# Binding a Streptomyces LysR substrate-binding domain

The chemical problem at this site is its mixture of surfaces. The target, a LysR substrate-binding domain-containing protein from an unclassified Streptomyces, presents nonpolar side chains on a helix, a strand edge with backbone groups available for hydrogen bonding, and charged residues nearby. A binder must cover the nonpolar parts without leaving polar groups buried and unpaired.

Target sequence: MVQRPVPETRVEHLFIDVNVGVVRRGHPLLDGEITPERFAAFEHVTASRRGKPRGPIDELLAERGLRRRVVTSVPTMNAALLVVAQSDLVGRSGLRLAVGQVERLNPATFAFPFDLPSLPVVQAWHPRQEKDPAHAWLRGCVREIAAALPGGAAPKPVAGPGRVPGQGLS

The starting design is a 76-residue minibinder with three helices and a strand.

Starting sequence: MSPEEKILEEAKKGKLGIIIENFDGYFINVEKFTNIIYDAVDKKYLEGVKKENAKKALKILKALQEKLDENFDDFD

In silico complex, binder last:
Amino acid sequence: MVQRPVPETRVEHLFIDVNVGVVRRGHPLLDGEITPERFAAFEHVTASRRGKPRGPIDELLAERGLRRRVVTSVPTMNAALLVVAQSDLVGRSGLRLAVGQVERLNPATFAFPFDLPSLPVVQAWHPRQEKDPAHAWLRGCVREIAAALPGGAAPKPVAGPGRVPGQGLS
Amino acid sequence: MSPEEKILEEAKKGKLGIIIENFDGYFINVEKFTNIIYDAVDKKYLEGVKKENAKKALKILKALQEKLDENFDDFD
Repeated sequence: MVQRPVPETRVEHLFIDVNVGVVRRGHPLLDGEITPERFAAFEHVTASRRGKPRGPIDELLAERGLRRRVVTSVPTMNAALLVVAQSDLVGRSGLRLAVGQVERLNPATFAFPFDLPSLPVVQAWHPRQEKDPAHAWLRGCVREIAAALPGGAAPKPVAGPGRVPGQGLS
Repeated sequence: MSPEEKILEEAKKGKLGIIIENFDGYFINVEKFTNIIYDAVDKKYLEGVKKENAKKALKILKALQEKLDENFDDFD
């Protein structure tokens, strides 16, 4: 059974993904500067198997005295992107983690109007697995797959609170 | 028994120590990485032996995901 990492856990970095906001093309959020206030004023969808009560976005909003309404939560990022494409709901995606679905649905993406940390993607294993050839083979496969992902330009991140979103450039 | 068959057996028992983690500090939803594998194969970012190895890895990671889902609790 896989458990949370312990201090002696071996860790290999695979890539860093970028958080982007996603909405359907033509969404009213894109009709002006994307500020934390305007971002929070629309309804949102989240991707969560367990439906966490709050995430980092909600903490950043709360620091500004803001709160968003999350009207639905779906189990996967792919399902959330499908909901975004067919609604006025605001979502979040990782560019590399959902590259195929973003390409298929072609939603509008935007930089968050606050500093949201990057998404480091790693693989981790117990030291007892270090020298197991079959485990090393699987780790190698994961590494090769991660390396084959296309790199891409992300929307420019917002540099600080209430500042220029990527929307302001169009 | 091939190395990939041995690994599949261990994944079905939830005994693999492979963790794919994002910013939220969740331990593993390997589902996100299996989506990446699926997309890489479908979009032909991988060919030949690398593609075949990716398909085998996908099967193993899906088996692990199913076992983890049975036993997964959220972080407190």

All structures and binding effects described here are computed, and none has been measured. Each variant is compared with the parent sequence, meaning the best design up to that point.

## The nonpolar face and its margins

Glutamine in place of the binder's Leu16 is disfavored by the calculation. This loop leucine packs against the target's Leu138, whereas the variant cannot be placed on the target with confidence. With no reliable structure to inspect, the cause stays open.

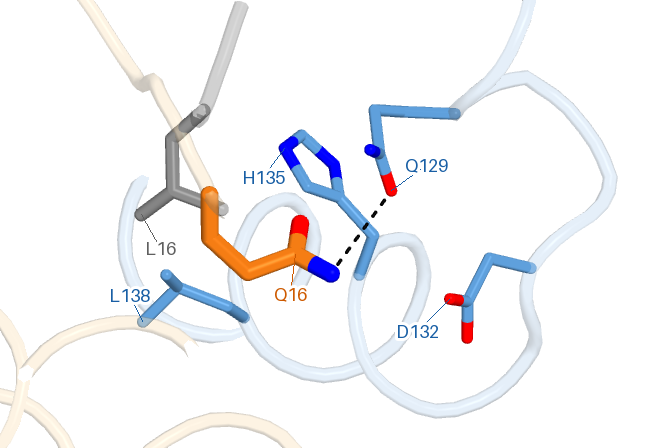
Glutamine in place of Leu16 near the target's His135 and Leu138, with the old side chain gray, the new one orange and target residues blue, as in all the close-ups. These views use one predicted model apiece and draw its polar contacts as dashes; the description keeps to bonds found in a majority of the models.

With valine in place of Phe33, in the binder's second helix, the calculation shows no real preference. The ring lies against the target's Val142, Ile145 and Ala146, and the smaller valine makes no lasting contact. New packing elsewhere, including binder Phe23 on target Pro120 and binder Ile60 on target Trp137, may offset the loss. Phe33 stays.

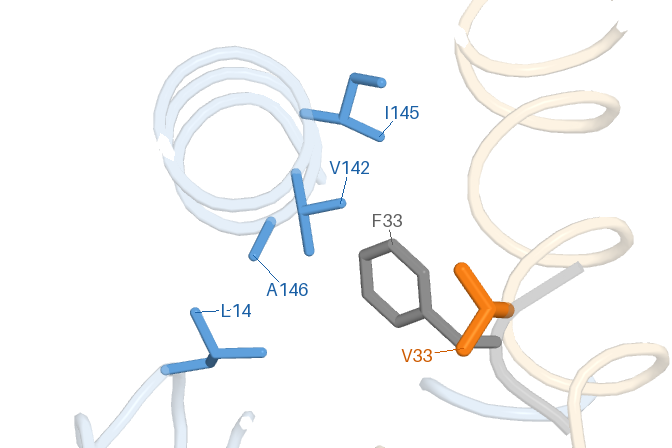
Valine in place of Phe33, with the target's Val142, Ile145 and Ala146.

Glutamine in place of Phe72, in the binder's third helix, is neither favored nor disfavored. Neither side chain touches the target consistently, which probably explains the indifference, although binder Asp69 loses its salt bridge to target Arg49. The edit is not kept.

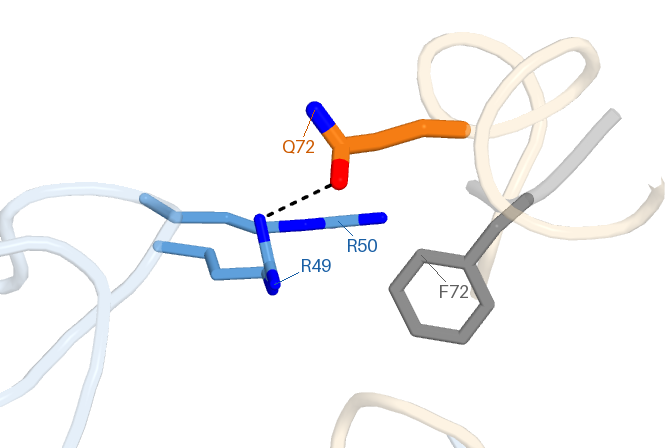
Glutamine in place of Phe72, with the target's Arg49 and Arg50.

The calculation favors histidine in place of Tyr45, in the loop after the binder's second helix. Tyrosine packs on the target's Pro150. Histidine keeps that contact, adds packing on Ala148 and hydrogen-bonds to the Ala148 backbone. A compact ring with polar nitrogens seems to suit this spot, even though binder Asp39 loses a hydrogen bond and comes near the like charge of target Glu103. This variant becomes the parent sequence.

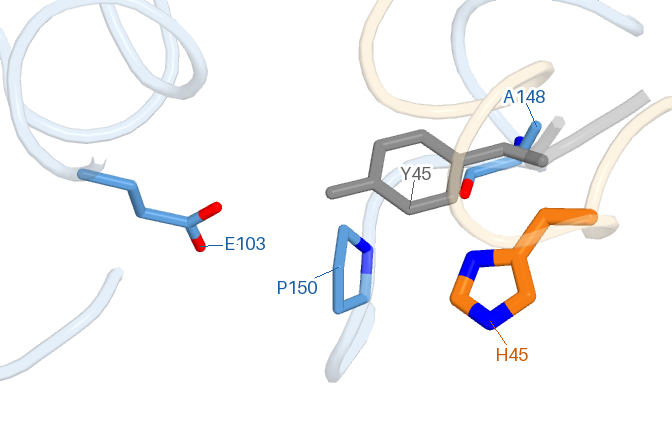
Histidine in place of Tyr45, with the target's Glu103, Ala148 and Pro150.

Valine in place of Ile36, in the binder's second helix, is disfavored. Isoleucine reaches the target's Phe15 and Leu149, while valine keeps Leu149 but trades Phe15 for Leu97. The binder's His45 also loses its hydrogen bond. One carbon fewer may fill this nonpolar space less well, and Ile36 is retained.

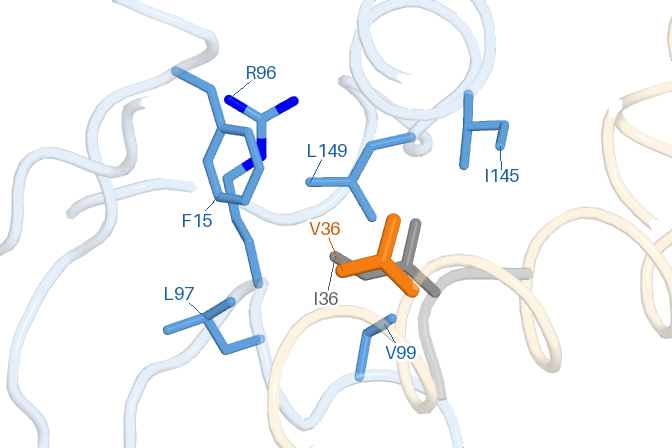
Valine in place of Ile36, with target residues including Phe15, Leu97 and Leu149.

## The binder's strand and the loop leading into it

Asparagine in place of the binder's Leu16 leaves the prediction about level. Packing on target Leu138 gives way to packing and a hydrogen bond with target Gln129, while binder Ile7 picks up Leu138. Polarity alone therefore cannot explain the earlier glutamine result. The shorter amide may simply fit better, though the two were tried in different parent sequences. Leu16 remains.

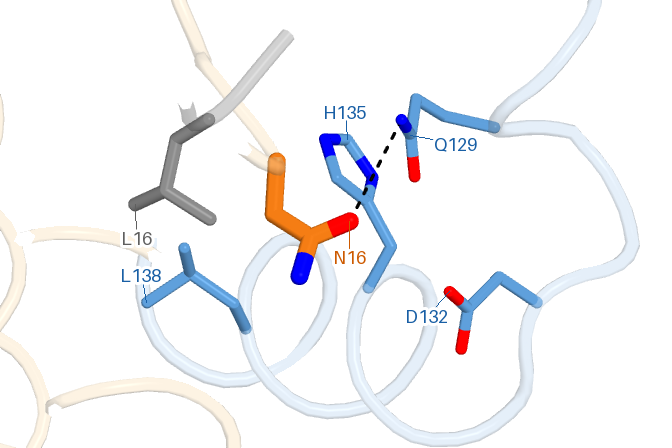
Asparagine in place of Leu16, with the target's Gln129, Asp132, His135 and Leu138.

The calculation disfavors tryptophan in place of Glu21, on the binder's strand. Glutamate packs on the target's Val122, and their backbones are hydrogen-bonded. Tryptophan has the same backbone groups, yet no dependable binding arrangement emerges. Its bulk or the missing charge could be responsible.

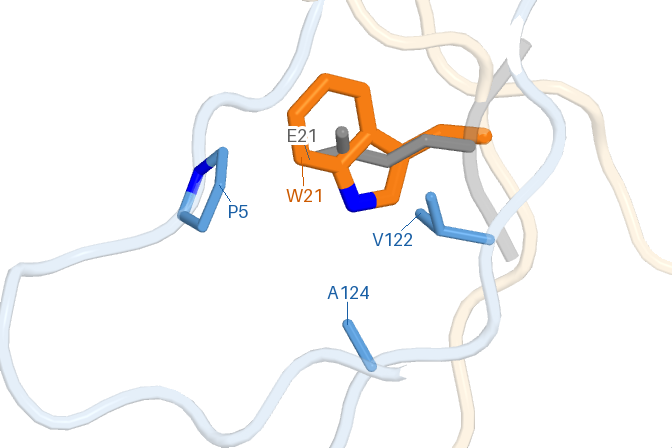
Tryptophan in place of Glu21, with the target's Pro5, Val122 and Ala124.

A variant with glutamine in place of Glu21 and arginine in place of Gln65 is strongly disfavored. In the parent sequence, binder Glu21 pairs with target Val122, while Gln65, in the third helix, has no regular target contact. The variant's position on the target is uncertain. Both edits make the binder more positive, which might be unwelcome at an arginine-rich site, but their effects cannot be separated.

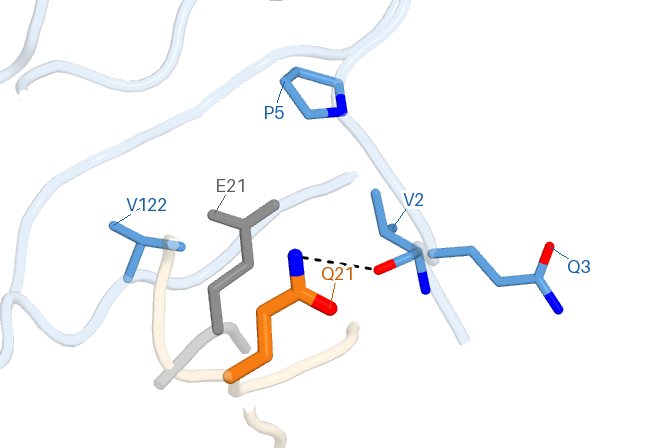
Glutamine in place of Glu21, with the target's Val2, Gln3, Pro5 and Val122.

## Where the binder's helices meet the target

Valine in place of Ala40, in the binder's second helix, makes little difference to the calculation. Alanine only grazes the target's Ala148, whereas valine packs on both Ala148 and Leu149. However, the hydrogen bond from binder His45 to Ala148 disappears, so gain and loss may cancel. The parent sequence keeps alanine.

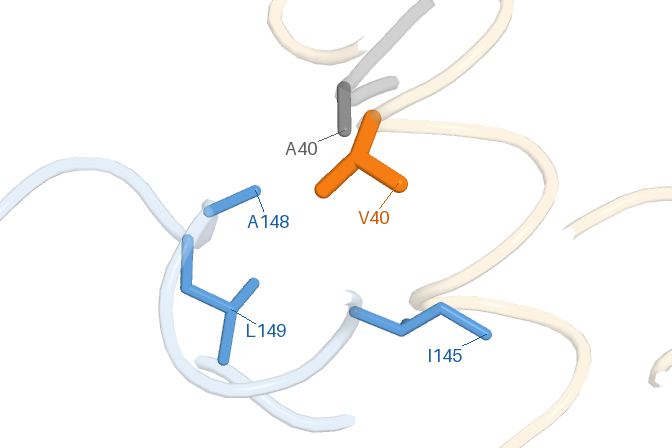
Valine in place of Ala40, with the target's Ile145, Ala148 and Leu149.

Glycine in place of Asn53, in the binder's third helix, is heavily disfavored. Asparagine rests against the target's Trp137 and Cys141, and without it the modelled complex is unreliable. Glycine offers no side chain for packing and tends to destabilize helices, either of which could contribute.

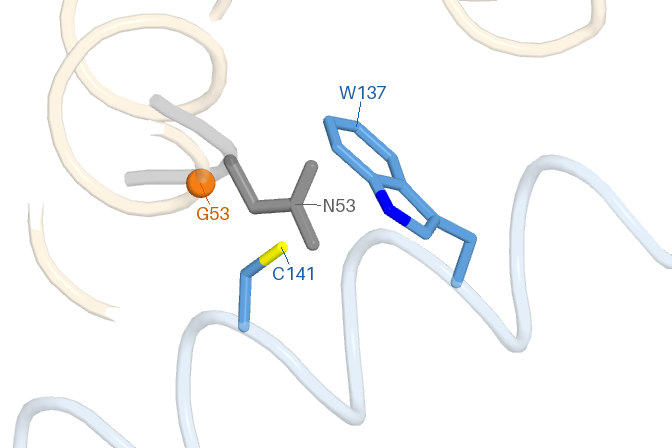
Glycine in place of Asn53, with the target's Trp137 and Cys141.

Leucine in place of Glu31, in the binder's second helix, is disfavored by the calculation. Glutamate packs on and hydrogen-bonds to the target's Thr76 and Asn78, also bonding to the Asn78 backbone. Leucine retains only the packing on Thr76, and hydrogen bonds from binder Gly17 and His45 vanish too. This polar patch appears to need a side chain that accepts hydrogen bonds, which leucine cannot do.

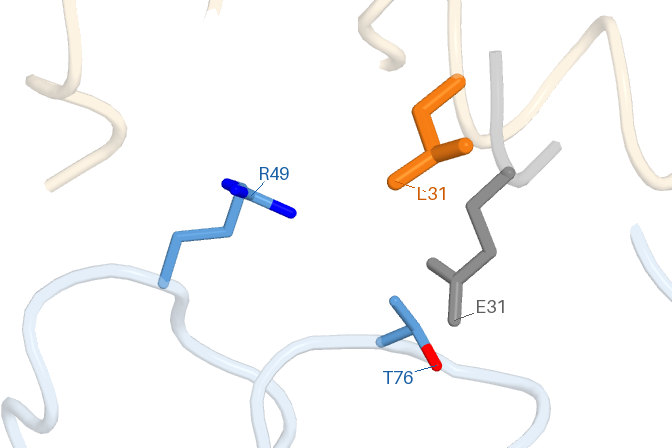
Leucine in place of Glu31 near the target's Arg49 and Thr76, with the old binder laid onto the new pose.

The calculation strongly disfavors phenylalanine in place of Ile7 together with tyrosine in place of Lys50. Ile7, in the binder's first helix, packs on the target's Ala134 and His135, and Lys50, in the third, lies against the target's Glu144. The variant yields no trustworthy complex. Crowding by the rings is possible, as is the cost of removing a positive charge beside a glutamate, but neither edit can be singled out.

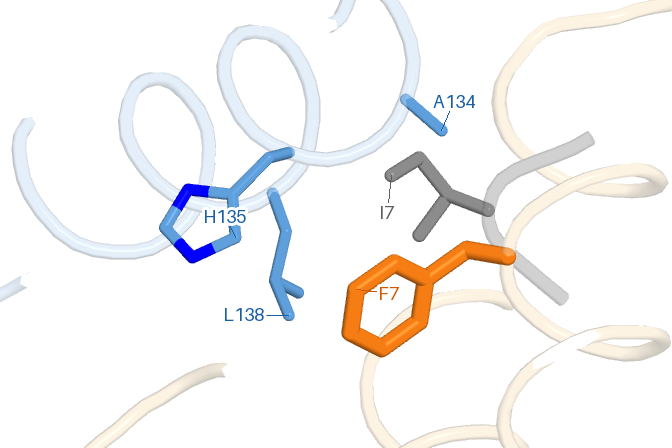
Phenylalanine in place of Ile7, with the target's Ala134, His135 and Leu138.

Tyrosine in place of Ala57, combined with glutamate in place of Asp76, is also strongly disfavored. The small Ala57, in the binder's third helix, sits against the target's Cys141, while the binder's terminal Asp76 just brushes the target's Arg50. How the variant would sit is unclear. A large ring where a methyl group already meets the target is the likelier problem, although neither edit is tested alone.

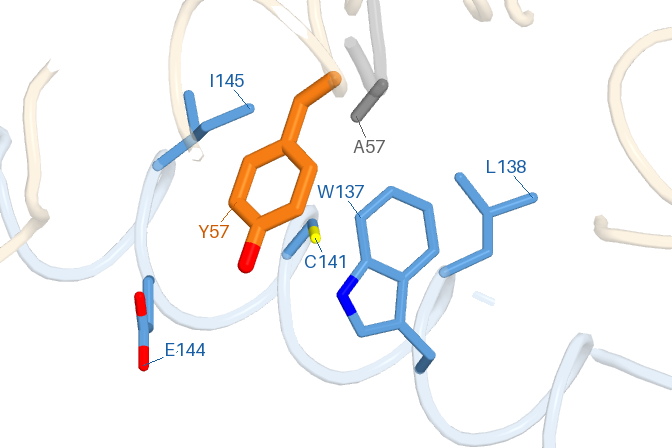
Tyrosine in place of Ala57 near the target's Trp137, Cys141 and Ile145, with the variant laid onto the earlier design's pose.

Phenylalanine in place of the binder's His45 is disfavored by a wide margin. Histidine packs on the target's Ala148 and Pro150 and bonds to the Ala148 backbone, while the variant has no well-defined placement. A phenyl ring cannot form that hydrogen bond. Together with the tyrosine comparison, this suggests that histidine's size and polar nitrogens matter more than aromatic character alone.

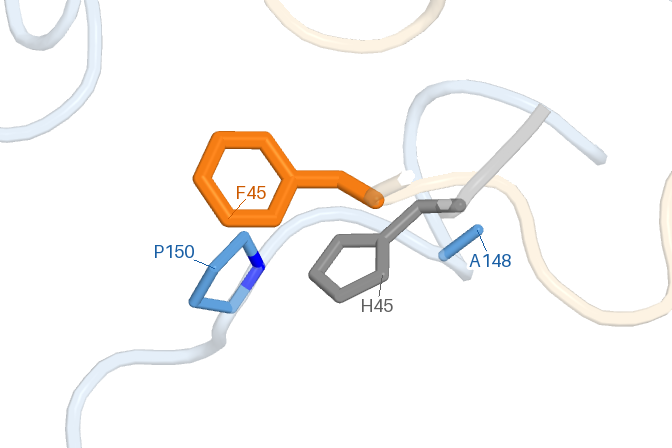
Phenylalanine in place of His45, with the target's Ala148 and Pro150.

Glutamine in place of Lys32, in the binder's second helix, is favored by the calculation. Lysine packs on the target's Met77 and Leu97, and glutamine on Leu97 only, so added contact does not explain the gain. A neutral amide may be easier to accommodate than a charge beside these nonpolar residues. Gln32 joins His45 in the parent sequence.

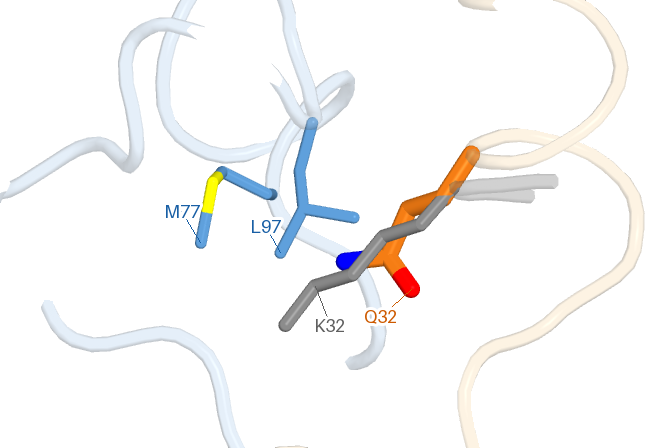
Glutamine in place of Lys32, with the target's Met77 and Leu97.

## Along the target's strand edge

The calculation is indifferent to tyrosine in place of Phe23, in the loop after the binder's strand. Both residues pack on the target's Pro120 and form a backbone hydrogen bond with it, while the ring's other contact shifts from Pro117 to Leu119. The added hydroxyl finds no hydrogen-bond partner on the target and seems to offer little. Phe23 is kept.

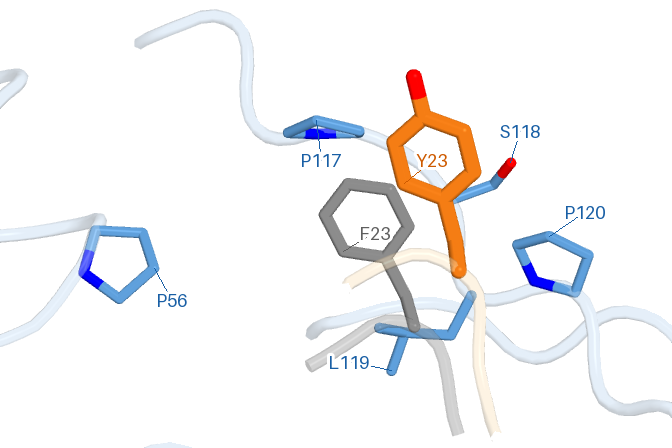
Tyrosine in place of Phe23, with target residues including Pro117, Leu119 and Pro120.

Phenylalanine in place of the binder's neighboring Asn22 is strongly disfavored. Asparagine makes only glancing contact with the target's Pro120 and Val121. Phenylalanine packs on the target's Leu97 and Leu119, but binder Ile28 loses its contact with target Val121. The ring may disturb the binder's loop, though the contacts alone do not explain so large a penalty.

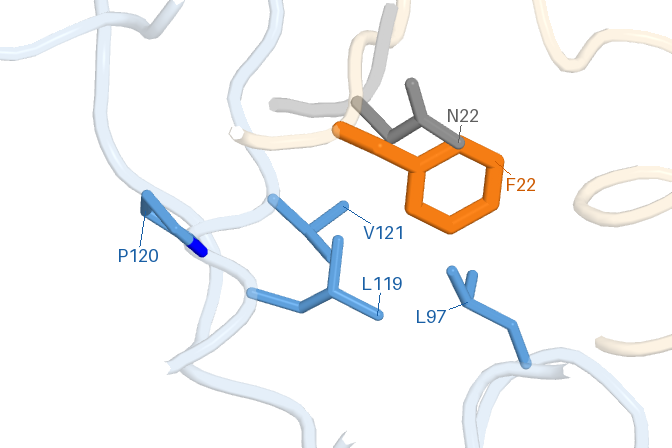
Phenylalanine in place of Asn22, with the target's Leu97, Leu119, Pro120 and Val121.

Aspartate in place of Glu21, together with histidine in place of Ile28, is strongly favored by the calculation. Binder Asp21 preserves both the negative charge and the backbone bond to target Val122. In the binder's loop, Ile28 packs on the target's Leu97 and Val121, whereas His28 scarcely reaches the target's Arg49.

The binder also shifts on the target. Its Glu10 gains a hydrogen bond to target Gln129, and the backbones of its Lys15 and Gly17 bond to target Arg128 and His126, respectively. Some contacts go, including binder Ile7 with target His135. The benefit may come from this new seating, but cannot be assigned to either edit alone. Both are carried forward.

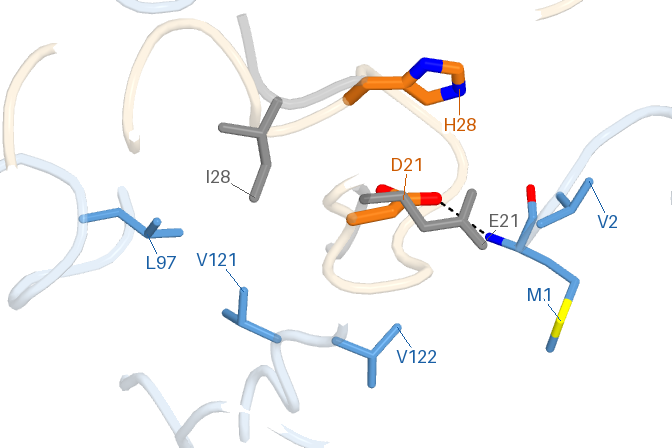
Histidine in place of Ile28 and aspartate in place of Glu21, with the target's Met1, Val2, Leu97, Val121 and Val122.

## The assembled interface

The best design carries Asp21, His28, Gln32 and His45. The calculation strongly favors it over the starting design and is confident in its interface.

Final sequence: MSPEEKILEEAKKGKLGIIIDNFDGYFHNVEQFTNIIYDAVDKKHLEGVKKENAKKALKILKALQEKLDENFDDFD

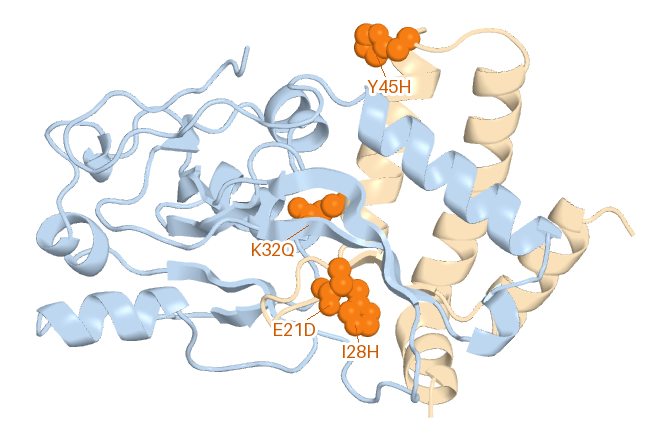
The whole final complex, with the target pale blue, the binder pale orange and the side chains that differ from the start as orange spheres.

The predictions favor a binder that pairs backbones with the target, joining binder Gly17, Ile19 and Asp21 to target His126, Ala124 and Val122. At binder position 21, the better designs carry an acidic side chain. Next to this pairing, binder Ile7, Ile20, Phe33, Ile36, Ile37 and Ile60 cover the target helix running from Ala134 to Ala146. Isoleucine is preferred to valine at position 36, although position 33 tolerates a smaller residue. Binder Asn53 and Ala57 meet target Trp137 and Cys141, and are best left as a helix-compatible side chain and, tentatively, a small one.

Around this core, the predictions favor a hydrogen-bond acceptor at binder position 31 for target Asn78, and a neutral amide at 32 beside target Leu97. Histidine is preferred at 45, though its contacts with target Ala148 and Pro150 are not evident in the final complex. Modelled salt bridges join binder Asp24, Asp39 and Asp69 to target Arg92, Arg104 and Arg49, and binder Lys43 to target Glu103.

The calculation counts against large rings at binder positions 21 and 22, glutamine at 16, leucine at 31, phenylalanine at 45 and glycine at 53. On this target, extra nonpolar contact is not expected to help when it costs a hydrogen bond or displaces existing packing.